# Antibody Fv variants against a Geoalkalibacter HPt domain

The site on this HPt domain-containing protein from Geoalkalibacter posed a problem of mixed chemistry. Its helices carried leucine, valine and isoleucine among charged and polar side chains, next to a short polar loop. A binder had to cover the nonpolar surface while supplying partners for the polar groups it buried. All structures and binding effects described here are model predictions, not experimental findings.

Target sequence: MSSNTLPPPVDLTDLIEDLGSQKSVISSLIEQFNIDCPRYVRTLNEAICQKDGAKIEKTAHSMKSLLGIFQALQAYALAEEVEQRGRENKFEGIDALAVELNQEVERVQTYLARF

Starting Fv, heavy-chain and light-chain variable domains: VH: EVQLVQSGAEVKKPGASVKVSCKASGYNVTDYSMYWVRQAPGQGLEWIGEIDFEDDETNFNEKFKSRATLTVDTSTSTAYLELSSLRSEDTAVYYCARSGLDIYWGQGTLVTVSS VL: DIQMTQSPSSLSASVGDRVTITCKASQNIRILLAWFQQKPGKAPKGLIYSASYLDSGVPSRFSGSGSGTDFTLTISSLQPEDFATYYCQQIAKLPITFGQGTKVEIK

The predicted pose of the binder on its target:
């Protein structure tokens, strides 16, 4: 049993296999993520505060697209649940879900900073 | 500020070779690959291949691999495409482009192959 | 190889019209899709990268959307300078491939 029970926050295997010869593309995607994903987290928190289900759905969808690039499965699953709750206008407990999502996004950023 | 300036138009006979140059400025060439695309008259875009200025690594579209040679001269920030065994269907405008999410294109070089 | 299929291959429109062009990838390319504009005799010009991000200097009437396999370029109010051919391009996997193009003509 390892001292860390969490799986890695990303899986870069396919990305490196597909784009490894395009070195500038990978670094640009990481830069794009580091700029945009934190901004989406802030936008999401504002939309939750306003109970704006459509904006919650749209913002979470955009986050999934960026998280999918790095196969960030844990963060992606959280964003998918937030997206669904936004679509259905179901706001109970969504604040706690958004906190978990932000924590996973930060794990992804910390991991990608090694590149 | 990024600029890609290509060599002038060429007229060649079938069976000859052509070498097109692409001089880059406004960025650090070792941070990006250069790729080459062609466009026959009235046709769409076709990727030929790419080369990395830092380590000379190349990738080719299989269609061109046997006839295309890509080289770079980092000291002059210049990339070269050489296409051998020219045929009339090789008549096209040949473009260089800097790789990345933002893609910058050269002005194009018309290569005409006629008997 | 990843095939990129654009629809329609051509369209006629008037100034002020909303124009929609679609691009379908034969396999999942995430958001690694770009849109280019090309006018006769000119090099392609970047419009959209990463499916939805506007290139520098591109007017806000251009927008992109989609992920996975289905992508859309929208021009919200067509202008005279927008009559051109539009291409999508994927960079998710080598060889890099392009859609066949969509020619937007004045009606």
């Amino acid at each position: 049993m390892s001292s860390n029970t969490l799986p890695p926050p990303v899986d870069l295997t396919d990305l490196i296999e597909d784009l490894g010869s395009q070195k500038s593309v990978i670094s640009s995607l990481i830069e794009q993520f580091n700029i945009d994903c934190p901004r989406y987290v802030r936008t999401l928190n504002e939309a939750i505060c306003q109970k704006d289900g459509a904006k919650i759905e749209k913002t979470a969808h955009s986050m999934k697209s960026l998280l999918g690039i790095f196969q960030a499965l844990q963060a992606y699953a959280l964003a998918e649940e937030v997206e669904q709750r936004g679509r259905e206008n179901k706001f109970e407990g969504i604040d706690a879900l958004a906190v978990e999502l932000n924590q996973e996004v930060e794990r992804v950023q910390t991991y990608l900073a090694r590149f | 500020e990024v600029q890609l300036v290509q060599s002038g138009a060429e007229v060649k006979k079938p069976g000859a070779s052509v070498k097109v140059s692409c001089k880059a400025s406004g960025y650090n060439v070792t941070d990006y690959s250069m790729y080459w695309v062609r466009q026959a008259p009235g046709q769409g875009l076709e990727w030929i291949g790419e080369i990395d200025f830092e380590d000379d690594e190349t990738n080719f579209n299989e269609k061109f691999k046997s006839r295309a040679t890509l080289t770079v001269d980092t000291s002059t920030s210049t990339a070269y495409l050489e296409l051998s065994s020219l045929r009339s269907e090789d008549t096209a405008v040949y473009y260089c482009a800097r790789s990345g999410l933002d893609i910058y294109w050269g002005q194009g070089t018309l290569v005409t192959v006629s008997s | 190889d990843i095939q990129m299929t654009q629809s329609p291959s051509s369209l006629s429109a008037s100034v002020g019209d909303r124009v929609t062009i679609t691009c379908k990838a034969s396999q999942n390319i995430r958001i690694l899709l770009a849109w280019f504009q090309q006018k006769p005799g000119k090099a392609p010009k970047g419009l959209i990268y990463s499916a939805s991000y506007l290139d520098s200097g591109v007017p806000s009437r251009f927008s992109g959307s989609g992920s996975g396999t289905d992508f859309t370029l929208t021009i919200s109010s067509l202008q005279p300078e927008d009559f051109a051919t539009y291409y999508c391009q994927q960079i998710a996997k080598l060889p890099i491939t392009f859609g066949q193009g969509t020619k937007v003509e004045i009606k």

Residues are numbered sequentially along each chain, not by an antibody convention. In the starting model, the heavy chain met target S21, K23 and S24 and reached S28 and L29. The light chain lay against target V25, L29, Q32, D36, S65 and I69. Each variant was built from, and compared with, the current lead, initially the starting Fv.

## 1. Light-chain R30Y + L32V + A92F

For the binder carrying light-chain R30Y + L32V + A92F, predicted association with the target was strongly favored over the starting design. In CDR-L1, R30 had rested against target I69 alone, whereas Y30 covered S65, G68 and I69. Light-chain V32 kept the leucine's contact with target L29 and added I69. In CDR-L3, F92 grazed target D18 and L19, as alanine had, and also L15. Neighboring light-chain I31 largely withdrew from target S65 and I69, while heavy-chain S33 and E50 gained hydrogen bonds to target S21.

A flat ring plausibly suited the surface at target G68, which has no side chain, but the gain could not be assigned to one mutation. This variant became the current lead.

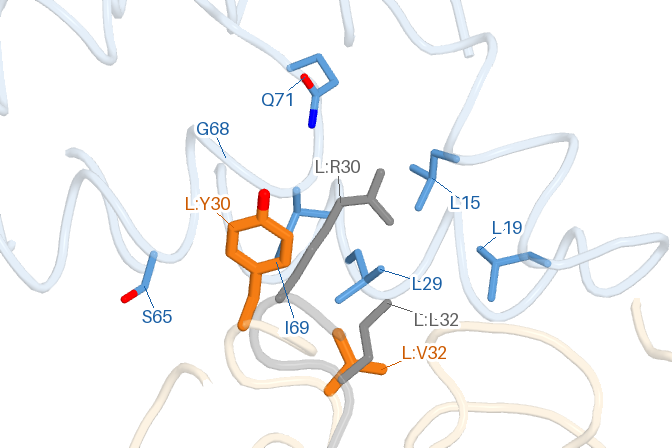
Light-chain R30Y + L32V near target L29, S65, G68 and I69, with old side chains in gray, new ones in orange and target residues in blue. Throughout, dashed lines are the polar contacts of just the one model drawn; a bond that most other predictions lack is treated as absent in the text.

## 2. Light-chain I31F + L94Y

Following light-chain I31F + L94Y, the binder was predicted to bind much more weakly. In the lead, I31 of CDR-L1 only brushed target Q32, S65, L66 and I69. L94 of CDR-L3 lay against target L19 and shared a backbone-to-backbone hydrogen bond with D18. The variant gave no reliable complex, so this result could not show which of the larger rings was at fault. The pair was discarded.

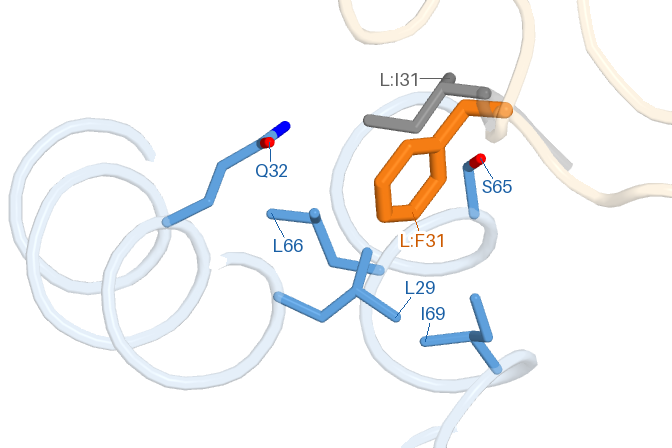
Light-chain I31F beside target L29, Q32, S65, L66 and I69.

## 3. Light-chain L94Y

With light-chain L94Y alone, the modelled hold on the target was far looser. Again no dependable pose emerged, showing that this mutation was sufficient to reproduce the previous loss. Because the backbone at this position bonded directly to target D18, a bulky ring may have had too little room beside target L19 and the following loop. Leucine was retained.

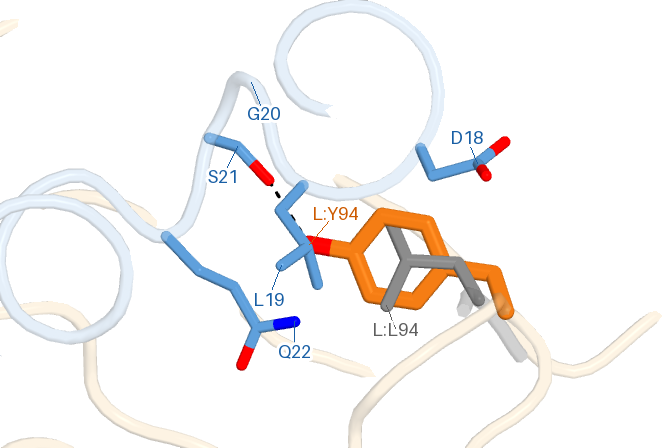
Light-chain L94Y next to target D18, L19, G20, S21 and Q22.

## 4. Heavy-chain D31K + light-chain I31F

According to the structural model, heavy-chain D31K + light-chain I31F left binding essentially unaffected. The CDR-H1 lysine, like the aspartate before it, only skirted target K23 and S24. Light-chain F31 replaced glancing contacts with close packing against target L29, Q32, S65, L66 and I69, and light-chain Y30 gained a hydrogen bond to the target G68 backbone.

Hydrogen bonds were lost, however, from heavy-chain S33 to target S21 and from light-chain S67 to target H61. The phenylalanine was evidently tolerated here, but the gains and losses may have cancelled. The lead was unchanged.

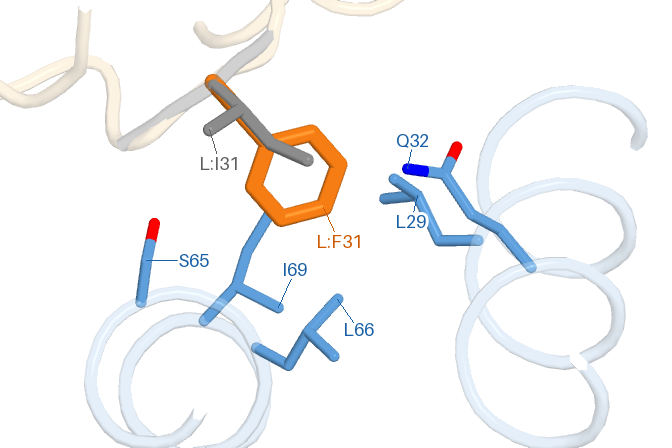
Light-chain I31F with target L29, Q32, S65, L66 and I69.

## 5. Heavy-chain Y32F + L101M

Heavy-chain Y32F + L101M seemed to diminish predicted affinity sharply. Y32 of CDR-H1 had lain against target S24, and L101 of CDR-H3 against S28 and L29. The mutations removed a hydroxyl and exchanged a branched side chain for a more flexible one. Although both were conservative, the model could not place the variant with confidence, and the cause remained unresolved. Neither was kept.

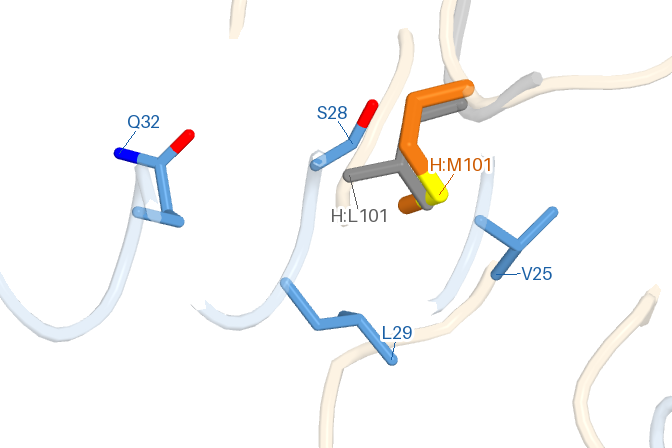
Heavy-chain L101M near target V25, S28, L29 and Q32.

## 6. Light-chain Y30D + I91V + I96T

For light-chain Y30D + I91V + I96T, computed association was strongly disfavored relative to the current lead, and no trustworthy pose was found. Y30 had covered target S65, G68 and I69. In CDR-L3, I91 had contacted target V25 and I96 had just reached Q22. All the replacements were smaller, and aspartate brought a charge to an uncharged patch. Lost nonpolar coverage was a reasonable, though unproven, explanation, and the set was dropped.

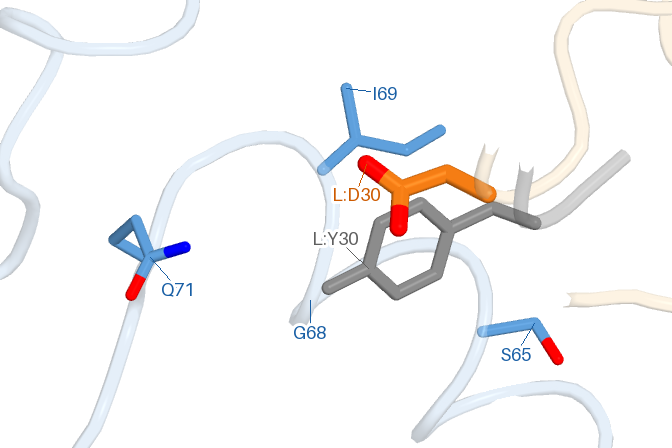
Light-chain Y30D facing target S65, G68, I69 and Q71.

## 7. Heavy-chain D31H + Y32Q + light-chain Y53R

Following heavy-chain D31H + Y32Q + light-chain Y53R, the binder was expected to bind more weakly. Heavy-chain H31 remained peripheral, and heavy-chain Q32 hydrogen-bonded to target S24 where tyrosine had packed. In CDR-L2, R53 contacted target Q32 and replaced the tyrosine's hydrogen bond to D36 with a salt bridge. Heavy-chain D55 gained a salt bridge to target K23, while light-chain S67 lost its bond to target H61.

Exposed polar pairs compete with water, so the new ones may not have repaid the removal of both aromatic rings. The current lead stood.

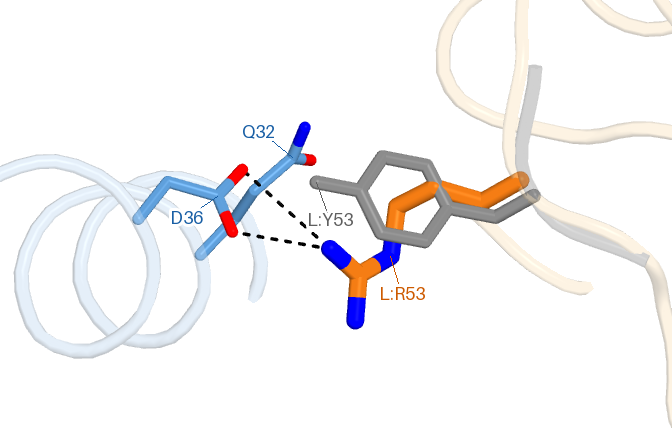
Light-chain Y53R opposite target Q32 and D36.

## 8. Heavy-chain L101F + light-chain Y53S

The change to heavy-chain L101F + light-chain Y53S made the predicted hold much looser, leaving no well-defined complex. Phenylalanine may have crowded target S28 and L29, where leucine had fitted. Serine was probably too short to maintain the tyrosine's hydrogen bond to target D36. These possibilities were not separated, and both mutations were set aside.

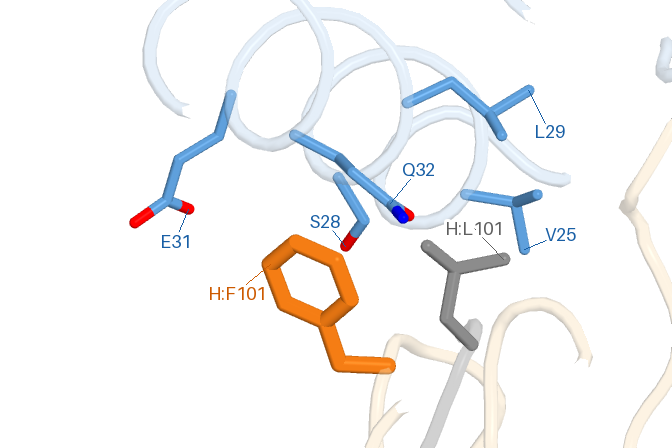
Heavy-chain L101F beside target V25, S28, L29, E31 and Q32.

## 9. Heavy-chain Y35N

According to the model, heavy-chain Y35N increased binding. The CDR-H1 tyrosine had made only marginal contact with target Q22, whereas asparagine hydrogen-bonded to it. Heavy-chain E50 also gained a bond to target Q22 and packed against S21, although both it and heavy-chain S33 gave up hydrogen bonds to the S21 side chain.

The small amide probably gave the target glutamine both room and a complementary partner. This single mutation was carried forward in the new lead.

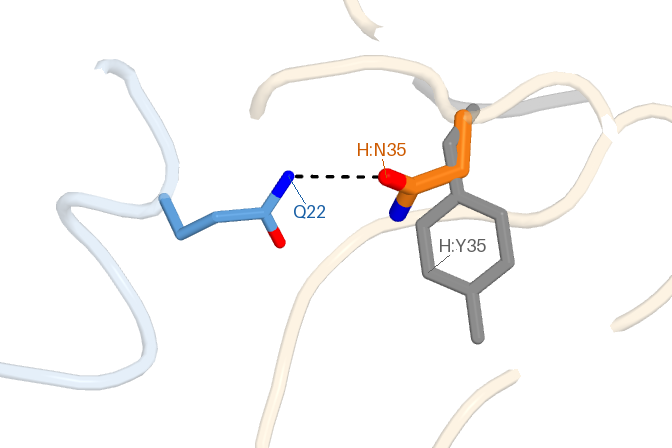
Heavy-chain Y35N beside target Q22.

## 10. Heavy-chain S33P + light-chain S50R

Heavy-chain S33P + light-chain S50R appeared to reduce computed affinity greatly, and the binding geometry became uncertain. S33 of CDR-H1 had hydrogen-bonded to the target S21 backbone and to Q22, and S50 of CDR-L2 to target Q32. Proline lacks both a hydroxyl and a backbone NH, while arginine needs far more space than serine. Either could have disrupted a close polar contact, and both serines stayed.

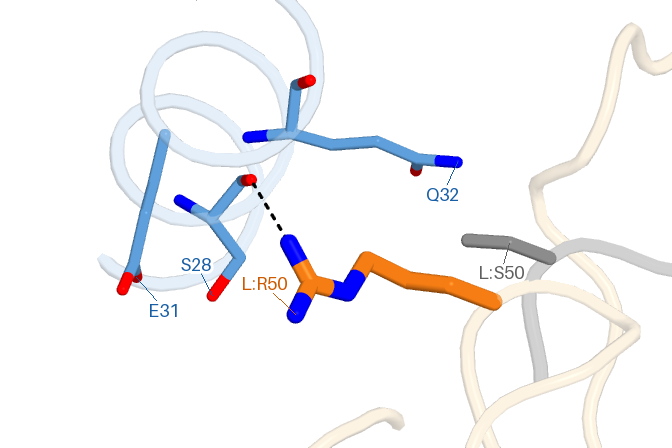
Light-chain S50R near target S28, E31 and Q32.

## 11. Light-chain K93L

For the binder carrying light-chain K93L, modelled association was heavily disfavored relative to the current lead, with no credible pose. K93 of CDR-L3 had lain against target D18. No salt bridge was evident, but a flexible, positive side chain plausibly suited this acidic neighbor better than a branched hydrocarbon. That contact did not fully explain so large a loss. Lysine was retained.

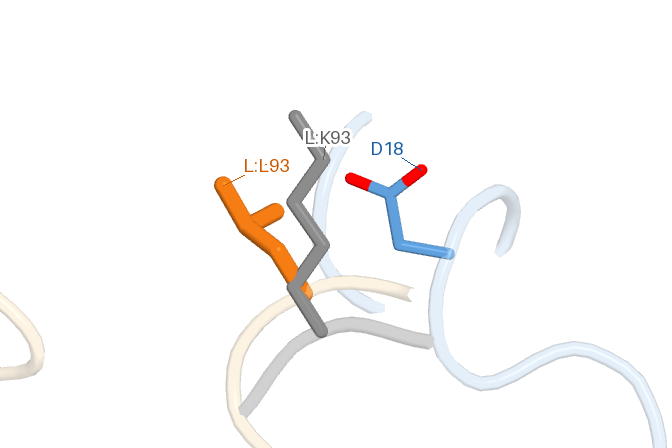
Light-chain K93L next to target D18.

## 12. Heavy-chain N35Y + light-chain L94R

Following heavy-chain N35Y + light-chain L94R, predicted binding was much weaker. The restored tyrosine lost the hydrogen bond to target Q22 and made no stable target contact. Light-chain R94 lay against target D18 and L19 and hydrogen-bonded to S21 and to the backbone of E17 and D18. Heavy-chain E50 switched from the backbone of target S21 to its side chain.

The arginine's contacts did not offset the reversal of an earlier gain, and its bulk may have added a cost of its own. The variant was not adopted.

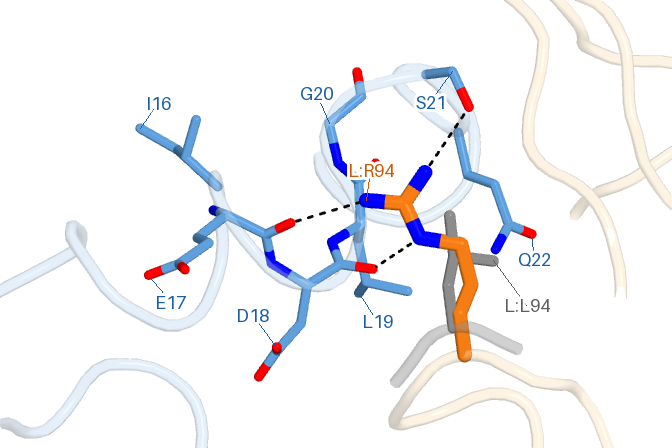
Light-chain L94R along target E17, D18, L19, G20 and S21.

## 13. Heavy-chain S99Y + light-chain L94N

With heavy-chain S99Y + light-chain L94N, the computed hold on the target was tighter. In CDR-H3, Y99 still hydrogen-bonded to target S24, doing so through its backbone. Light-chain N94 preserved the backbone bond to target D18 and the contact with L19, and added a hydrogen bond to the L19 backbone. Heavy-chain N59 gained a bond to target S21 and light-chain I31 settled against target L66, while heavy-chain E50 lost a bond to target Q22.

Asparagine is close to leucine in size and may have supplied a polar partner without crowding, although its contribution was not isolated. Both mutations entered the lead.

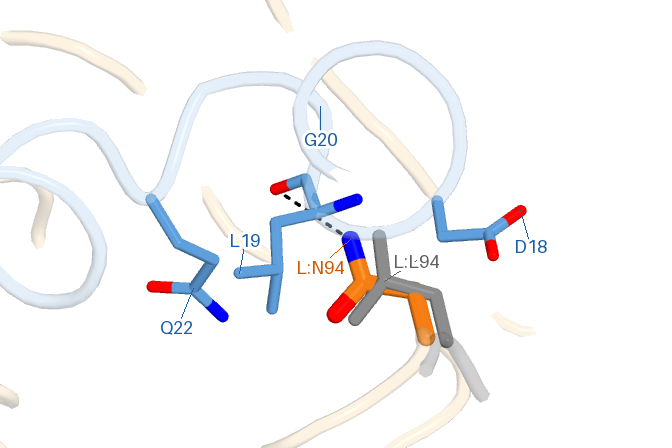
Light-chain L94N beside target D18, L19, G20 and Q22.

## 14. Light-chain Y30R + F92A + N94L

According to the structural model, light-chain Y30R + F92A + N94L, which restored the starting residues at these positions, decreased binding greatly. R30 kept target I69 but released S65 and G68. A92 lost the packing against target L15 that F92 had by then established. L94 kept the backbone bond to target D18, lost the one to L19 and lay against Q22 instead. Light-chain V32 also lost contact with target I69.

The result supported the three lead residues as a group, and all were kept.

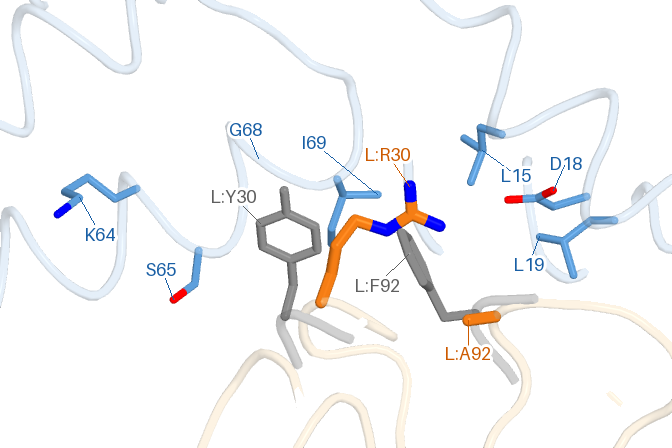
Light-chain Y30R + F92A near target L15, D18, L19, S65, G68 and I69.

## 15. Heavy-chain S33L

Heavy-chain S33L seemed to lower predicted affinity severely, and the model no longer settled on a complex. Serine had hydrogen-bonded to target Q22. Leucine's side chain could not do so and probably crowded the polar loop, an interpretation also consistent with the loss in the proline-containing variant. Serine remained.

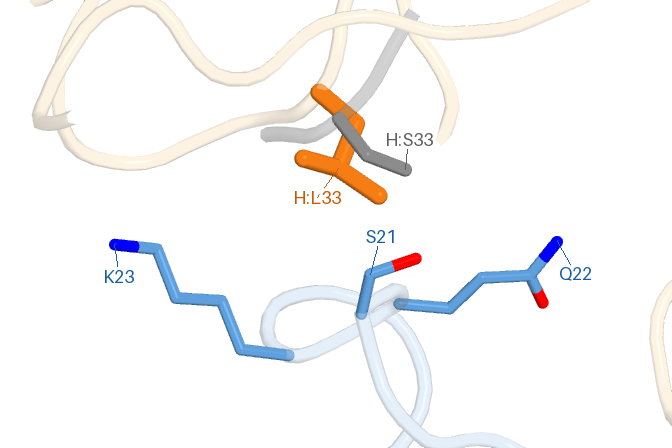
Heavy-chain S33L facing target S21, Q22 and K23.

## Final design

The best design was variant 13, which carried heavy-chain Y35N + S99Y and light-chain R30Y + L32V + A92F + L94N. It was predicted to bind far better than the starting Fv, with a confidently modelled interface.

Final sequence: VH: EVQLVQSGAEVKKPGASVKVSCKASGYNVTDYSMNWVRQAPGQGLEWIGEIDFEDDETNFNEKFKSRATLTVDTSTSTAYLELSSLRSEDTAVYYCARYGLDIYWGQGTLVTVSS VL: DIQMTQSPSSLSASVGDRVTITCKASQNIYIVLAWFQQKPGKAPKGLIYSASYLDSGVPSRFSGSGSGTDFTLTISSLQPEDFATYYCQQIFKNPITFGQGTKVEIK

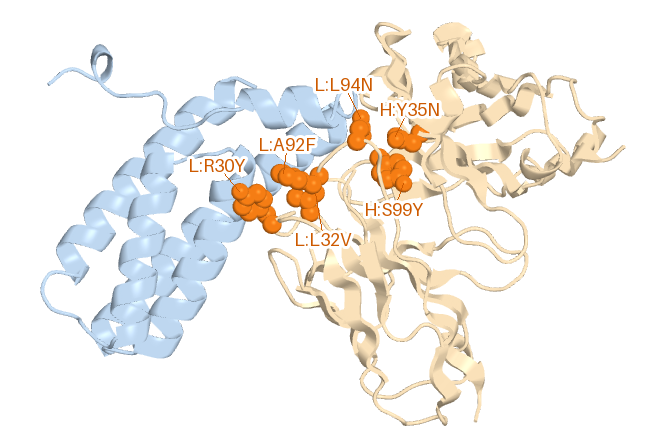
The whole final complex, with the target in pale blue, the binder in pale orange and side chains that differ from the start as orange spheres.

## What the predictions favored at this site

Around target S21 and Q22, the predictions favored small hydrogen-bonding side chains, most clearly heavy-chain S33 and N35, accompanied by E50 and N59. Acidic heavy-chain D52 and E54 paired with target K23, although neither was varied. At target D18 and L19, the preferred light-chain arrangement was a lysine at 93 and a compact residue at 94 with its backbone bond intact.

On the helices, the favored designs used aromatic and aliphatic coverage. Light-chain Y30 lay over target S65, G68 and I69, I31 against L66, V32 against L29 and I69, and F92 against L15. Heavy-chain Y32 and L101 met target S24 and S28. Light-chain S50 hydrogen-bonded to target Q32, and Y53 to target D36 and R39. Support for these positions came from contacts and combined mutations rather than isolated ones.

The clearest substitutions to avoid were leucine at heavy-chain 33 or light-chain 93, and tyrosine at heavy-chain 35 or light-chain 94. Combinations that put a charge at light-chain 30 or replaced heavy-chain Y32, heavy-chain L101 or light-chain Y53 were also disfavored. Extra contacts or salt bridges did not by themselves improve predicted binding.